Target, an FeS cluster biogenesis domain-containing protein from unclassified Elusimicrobiota (possibly one domain of it): MSETTQTQNPVVTLTEKAMEKIRHISESDPQSKGKSLRITLEAGGCSGYQYGFSYDDKKEGDQVVGSAGVTVVIDQESAKLLAGSVIGYKEDFGGEGFAIQNPNVKKSCGCGNSVDI

Starting antibody Fv: VH: EVQLVQSGAEVKKPGSSVKVSCKASGGSISDFGISWVRQAPGQGLEWMGVIFPLLDEANYAQKFQGRVTITADESTSTAYMELSSLRSEDTAVYYCARAIGALLIAGSWGQGTLVTVSS VL: NFMLTQPHSVSESPGKTVTISCTRSSGSSGKIYFQWYQQRPGSAPTTVIYENNKRPSGVPDRFSGSIDSSSNSASLTISGLKTEDEADYYCQSPETPKLTAVFGGGTKLTVL

Modelled complex:
Amino acid sequence: MSETTQTQNPVVTLTEKAMEKIRHISESDPQSKGKSLRITLEAGGCSGYQYGFSYDDKKEGDQVVGSAGVTVVIDQESAKLLAGSVIGYKEDFGGEGFAIQNPNVKKSCGCGNSVDI
Amino acid sequence: EVQLVQSGAEVKKPGSSVKVSCKASGGSISDFGISWVRQAPGQGLEWMGVIFPLLDEANYAQKFQGRVTITADESTSTAYMELSSLRSEDTAVYYCARAIGALLIAGSWGQGTLVTVSS
Amino acid sequence: NFMLTQPHSVSESPGKTVTISCTRSSGSSGKIYFQWYQQRPGSAPTTVIYENNKRPSGVPDRFSGSIDSSSNSASLTISGLKTEDEADYYCQSPETPKLTAVFGGGTKLTVL
């Protein structure tokens, strides 16, 4: 049984709310126009890794997910850590932002933005 | 290990609604999602929908869109499935199951809740 | 959407090995994932394989899963068959990006 077979093609899925929000931003924000949403998981934070969200050009080696008009890009290292995740967008009283249900997480910081994998 | 315990059996009349609960222990439903699956007598398994409480979002099978509502209460670690406008063909055992990301059903199952719809 | 096709029934003797197939009617833009469930009469299903070939804690290693990407199919293999393995077995595969799941019709395993 090989680890490479399980992680070579990560299944990252966007909710309808997430896709709608990404499309809206790409159409209305000059700095994000024509760019893809980049999701990262980088070393740092209280639990070892931090999620990052930015708009960026696609780069060689990126995993690309999404459908018509919505593009999310993930570098190869982050893609291993995000395999199987569901990406949503929350709008609640305290604010709004992208949220990630990541099945690889063992523990998360109280804020939810830093995770141990 | 996460354990899922469901509410008891129900007998309902056509046209009414039913709400089945699914309480998680050994883990928080904020760390995973809950799928709902039903099985009519002598039939196979049928996926109804999922909730990811962390995302505050539910997703439903097209067949049940408009009749099913799946919710969660993170403070009690309990998910709920409500099915409205019941018909006799909705007689089934309703299961909850742990959702592991986009795999949607990949963990523990509840014991099942029989819902009987008869006039 | 797609369908998952399983044989209606399979049978085999105690101590032998059985393989149950599950074929997806159409491919996916990405890797296809399959899960497998065992359901004994009168009981809730239990997960025996997830993510193609992983076993939950407590599932014996005589249960194994594999995939064949060229044919969009998966197999559940049970070696060293025991009478308690007599059950219905279901496969499942998710449809991404839609966040929906499809079950196969189930396979009745008889151990004789």

Antibody residues carry the prefix H: (heavy) or L: (light), target residues carry none, and numbering is sequential along each chain. The site comprised strand residues V86, G88, K90 and A99 to Q101, nearby loops including V11, T13, T15, G84 and P103, and helical E16 and K17. Initially, CDR-H2 lay against the strands, CDR-H3 hydrogen-bonded to the G84 backbone, and the light chain met N9, V11, T13 and V86. All structures and binding effects were computed, so experiments might disagree.

The mutant H:D31K + H:L55N was a far poorer predicted binder than the start. The H:D31 backbone in CDR-H1 had hydrogen-bonded to Q101, while H:L55 in CDR-H2 had covered V86, G88 and A99 to Q101. No reliable pose emerged. Polar asparagine may have suited that largely nonpolar patch badly, but either mutation could have been responsible.

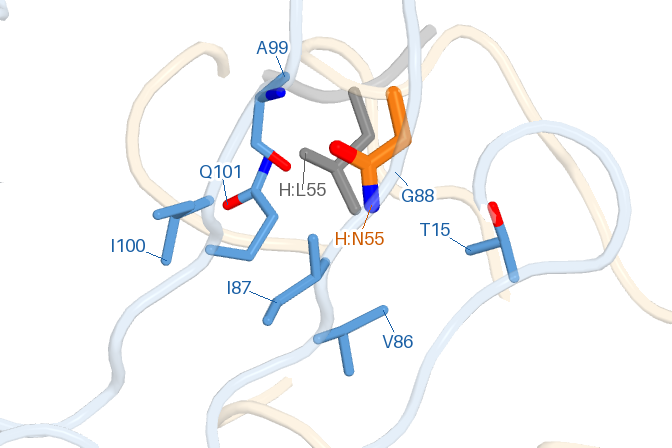
H:L55N near V86, G88, A99 and Q101, with the old side chain gray, the new one orange and target residues blue. Each close-up shows one of several predicted models, with close polar atoms joined by dashes; the description keeps to bonds found in a majority of the models.

With H:S30N + L:P97S, predicted affinity increased, and both mutations were kept. H:30 in CDR-H1 only grazed Q101 before and after, and L:97 in CDR-L3 lost its marginal contact with T13 and L14. The benefit may have been indirect: hydrogen bonds appeared from the H:D56 backbone to K17 and from H:E57 to the E16 backbone, and L:Y33 reached P10.

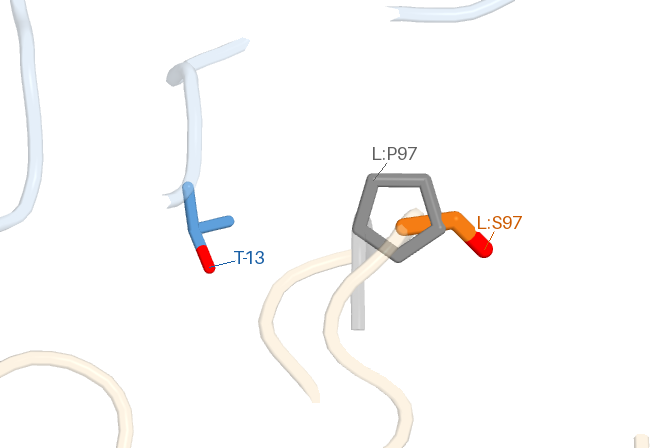
L:P97S beside target residue T13.

Adding H:L55Y was predicted to stabilize the complex, giving a new best design so far. Tyrosine retained leucine's packing against G88, A99 and Q101, reached T15, and hydrogen-bonded to the backbones of V86, A99 and Q101. It probably suited the strands by combining a broad nonpolar face with polar contacts. The pose shifted, bringing H:L54 against K90 and H:L103 against P103, while H:F52 left V86 and Q101.

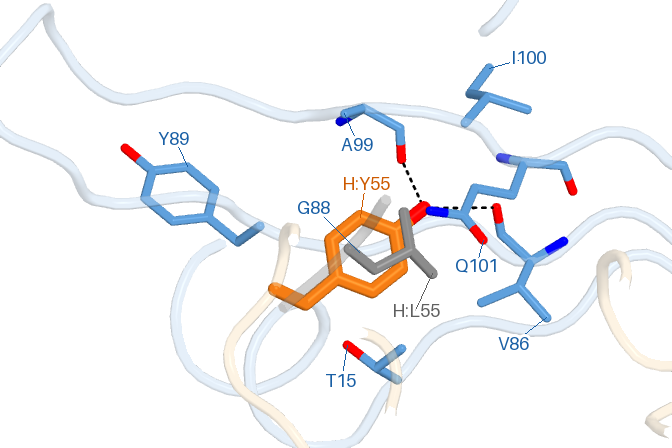
H:L55Y with T15, V86, G88, A99 and Q101.

H:S28P left predicted affinity essentially unchanged and was not kept. Neither serine nor proline at this CDR-H1 position made lasting contact with the target.

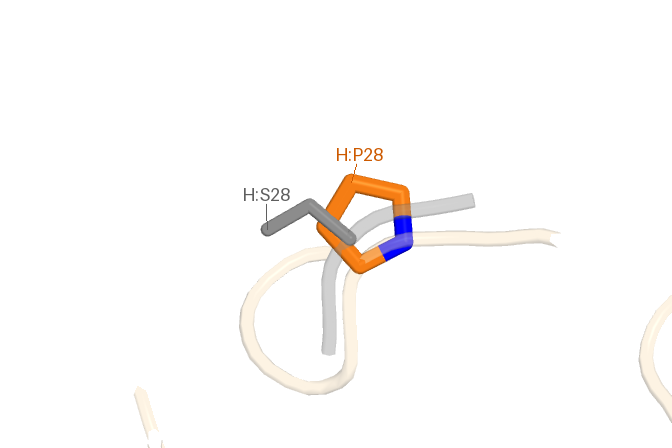
H:S28P, with no target residue close enough to draw.

Predicted binding was weaker for H:Y55L + L:S29D. Leucine resumed its original packing without tyrosine's hydrogen bonds, and L:29 in CDR-L1 had no stable target contact in either form. Losing tyrosine plausibly explained the decline, although aspartate was not tested alone.

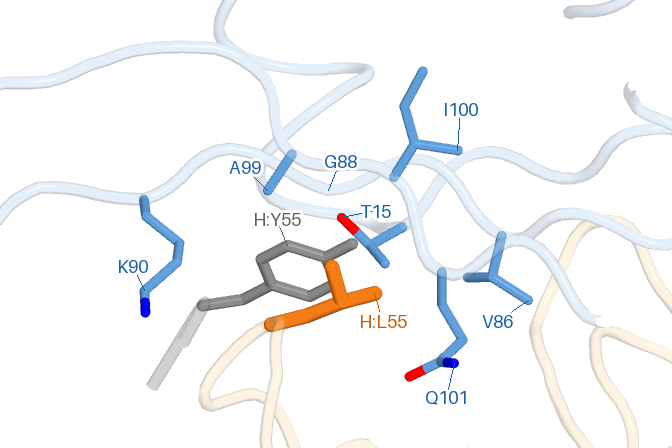
H:Y55L with T15, V86, G88, K90 and Q101.

H:Y55V also scored below the best design so far. Valine touched G88 and A99 to Q101 but lost T15 and the hydrogen bonds to the strands, and in the shifted pose H:E57 lost its bonds to T15 and E16. This short side chain probably covered too little of the patch.

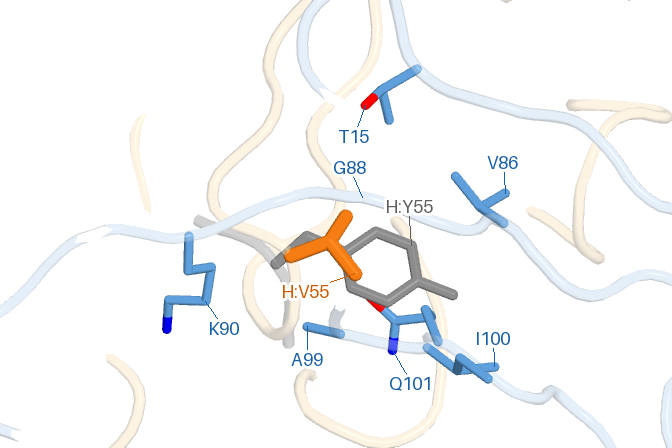
H:Y55V near G88, A99 and Q101, with the old binder laid onto the new pose.

With H:Y55Q, predicted affinity decreased sharply. Glutamine still hydrogen-bonded to the V86 and A99 backbones, but its packing shrank to G88, and H:I100 and H:L103 came away from P103 as the pose moved. Hydrogen bonding here apparently could not replace nonpolar bulk.

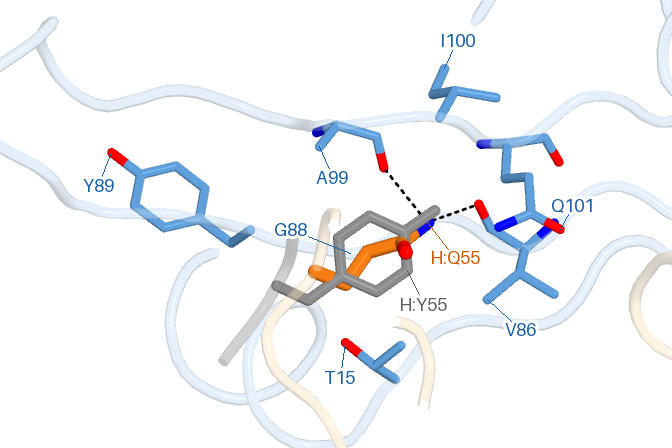
H:Y55Q with V86, G88, A99 and Q101.

L:L99V was predicted to destabilize the complex greatly. This CDR-L3 leucine had bridged T13 and V86, whereas valine rested against T15. The pose changed, and H:Y55 lost its bond to A99 and its packing against Q101. Both side chains are hydrophobic, so leucine's reach and shape seemed to matter.

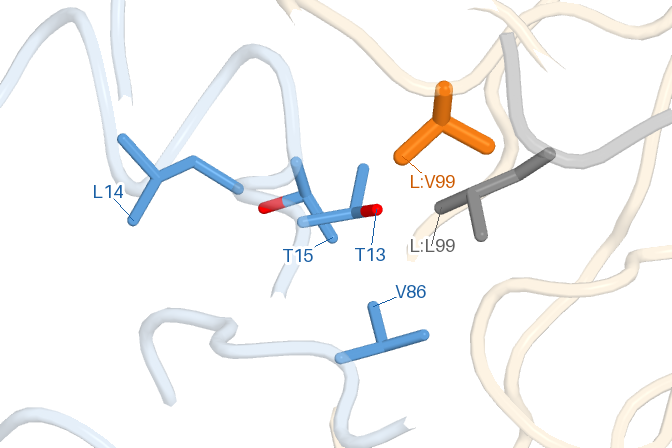
L:L99V with T13, L14, T15 and V86.

H:L54W scored far below the best design so far. Leucine at this CDR-H2 position had lain against K90, but the mutant could not be placed with confidence. The indole may have been too large, though no dependable contacts were available to confirm this.

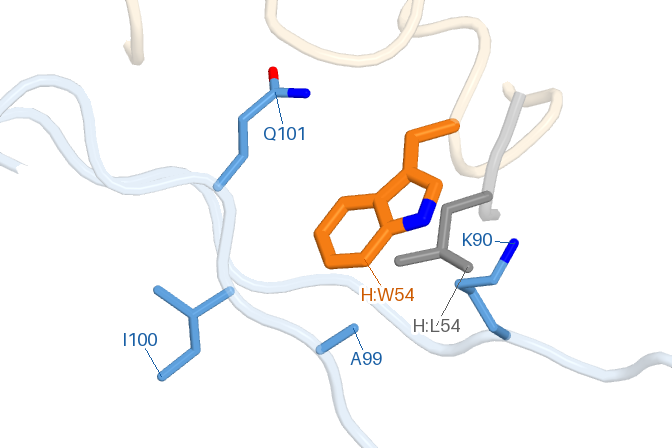
H:L54W near K90, A99, I100 and Q101.

The pair H:Y55L + H:I100V gave a poorer predicted binder. In CDR-H3, valine touched P103 as isoleucine had, while H:55 again exchanged its hydrogen bonds for packing alone. The contacts of H:L54 with K90 and H:L103 with P103 also lost their packing, as in the earlier return to leucine.

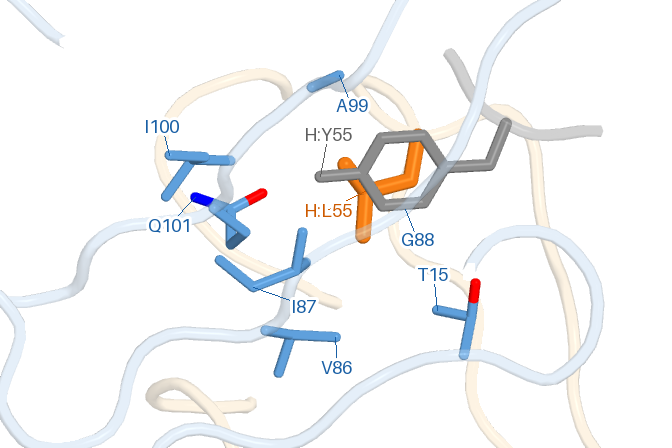
H:Y55L with V86, I87, G88, A99 and Q101.

For H:Y55L + H:I100L, predicted affinity likewise decreased. Leucine at H:100 preserved the P103 contact, but tyrosine's hydrogen bonds were gone and the pose shifted. Neither aliphatic replacement at H:100 appeared to compensate for removing tyrosine.

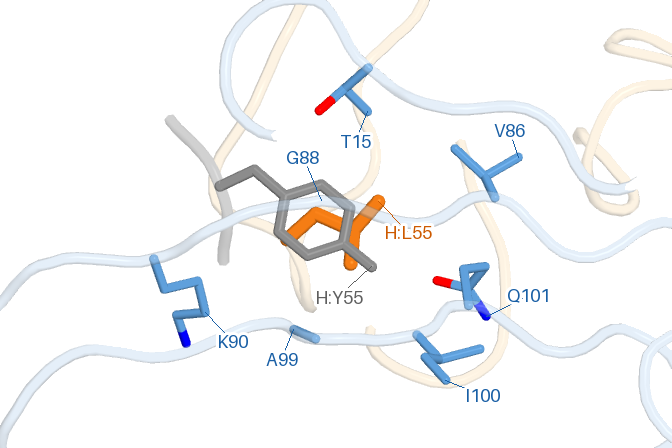
H:Y55L with V86, G88, K90, A99 and Q101.

H:Y55L + H:G107E made predicted binding stronger and became the best design so far. Leucine covered V86, G88, A99 and Q101 without tyrosine's hydrogen bonds, H:F52 returned to V86 and Q101, and the H:D31 backbone regained Q101. This mutant differed only by H:G107E from the earlier, lower-scoring H:S30N + L:P97S design, which pointed to glutamate as the source of the gain. Yet neither residue at H:107 steadily touched the target, so direct contacts did not explain it. Replacing a flexible glycine may have steadied CDR-H3.

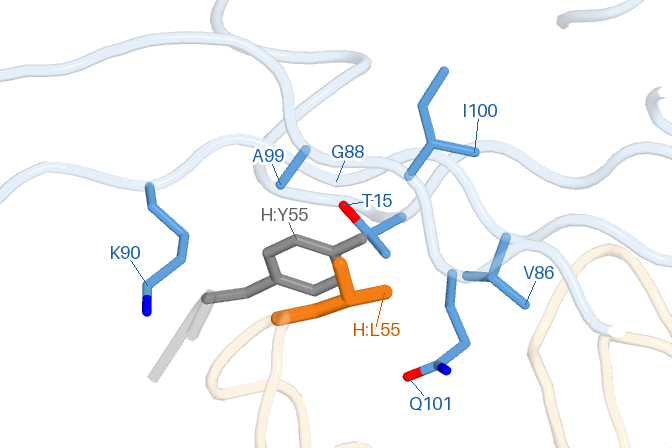
H:Y55L with T15, V86, G88, A99 and Q101.

On that background, H:G101T made predicted binding much weaker. The CDR-H3 glycine had only brushed G84, V86 and P103, while threonine packed against G84 and P103. Elsewhere, the L:T96 backbone lost its hydrogen bond to T13. Despite the added contact, a branched side chain may have crowded the loop or disfavored a conformation open to glycine.

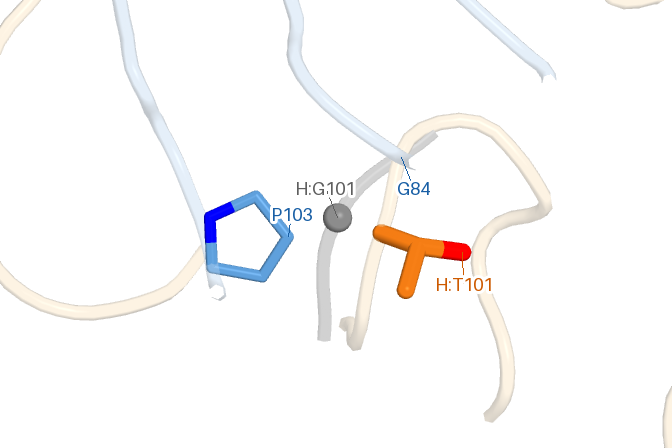
H:G101T with G84 and P103.

H:L55I + H:D56T scored about level with the best design so far and was not adopted. Isoleucine kept V86, A99 and Q101 and traded G88 for I100, while H:F52 left V86. Threonine retained the backbone hydrogen bond to K17 but lost aspartate's salt bridge. That bridge therefore seemed dispensable, unless the two mutations offset each other.

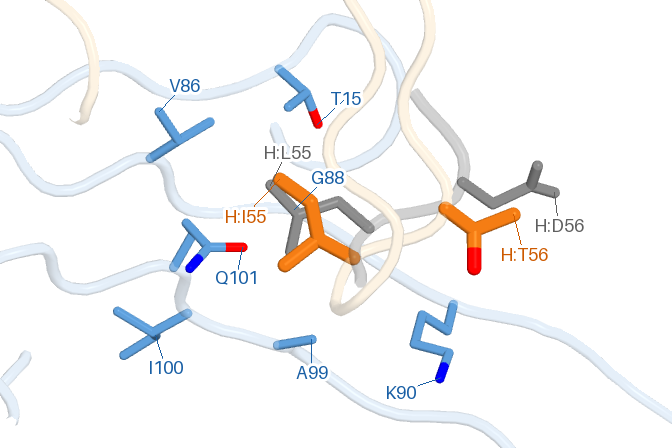
H:L55I + H:D56T near T15, V86, A99, I100 and Q101.

The best design overall, a far better predicted binder than the start with a confidently modelled interface, carried H:S30N + H:G107E + L:P97S: VH: EVQLVQSGAEVKKPGSSVKVSCKASGGSINDFGISWVRQAPGQGLEWMGVIFPLLDEANYAQKFQGRVTITADESTSTAYMELSSLRSEDTAVYYCARAIGALLIAESWGQGTLVTVSS VL: NFMLTQPHSVSESPGKTVTISCTRSSGSSGKIYFQWYQQRPGSAPTTVIYENNKRPSGVPDRFSGSIDSSSNSASLTISGLKTEDEADYYCQSPETSKLTAVFGGGTKLTVL

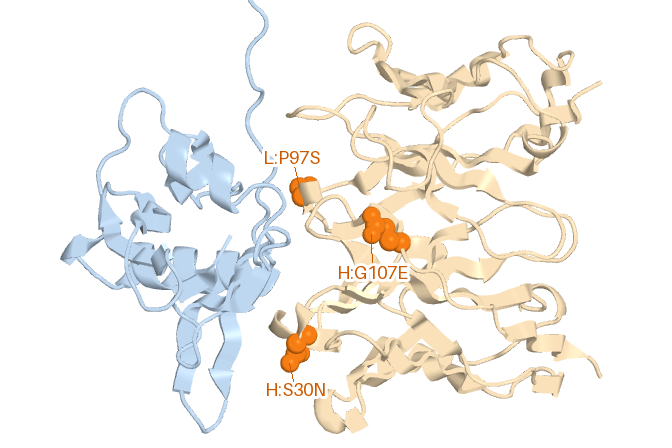
The whole final complex, with the target pale blue, the binder pale orange and side chains differing from the start as orange spheres.

Against this target, the predictions favored a substantial hydrophobic side chain at H:55 over V86, G88, A99 and Q101, flanked by H:F52 and H:L54. Leucine served, as did isoleucine alongside H:D56T. Tyrosine scored above leucine in a direct comparison but was never combined with the favorable glutamate at H:107. The predictions also favored leucine at L:99 to span T13 and V86, and glycine at H:101. Backbone hydrogen bonds from H:N30 and H:D31 to Q101, H:L54 to K90, H:D56 to K17 and H:A102 to G84 surrounded this core, with light-chain packing at V11. The changes to avoid were a small or amide side chain at H:55, tryptophan at H:54, valine at L:99 and threonine at H:101.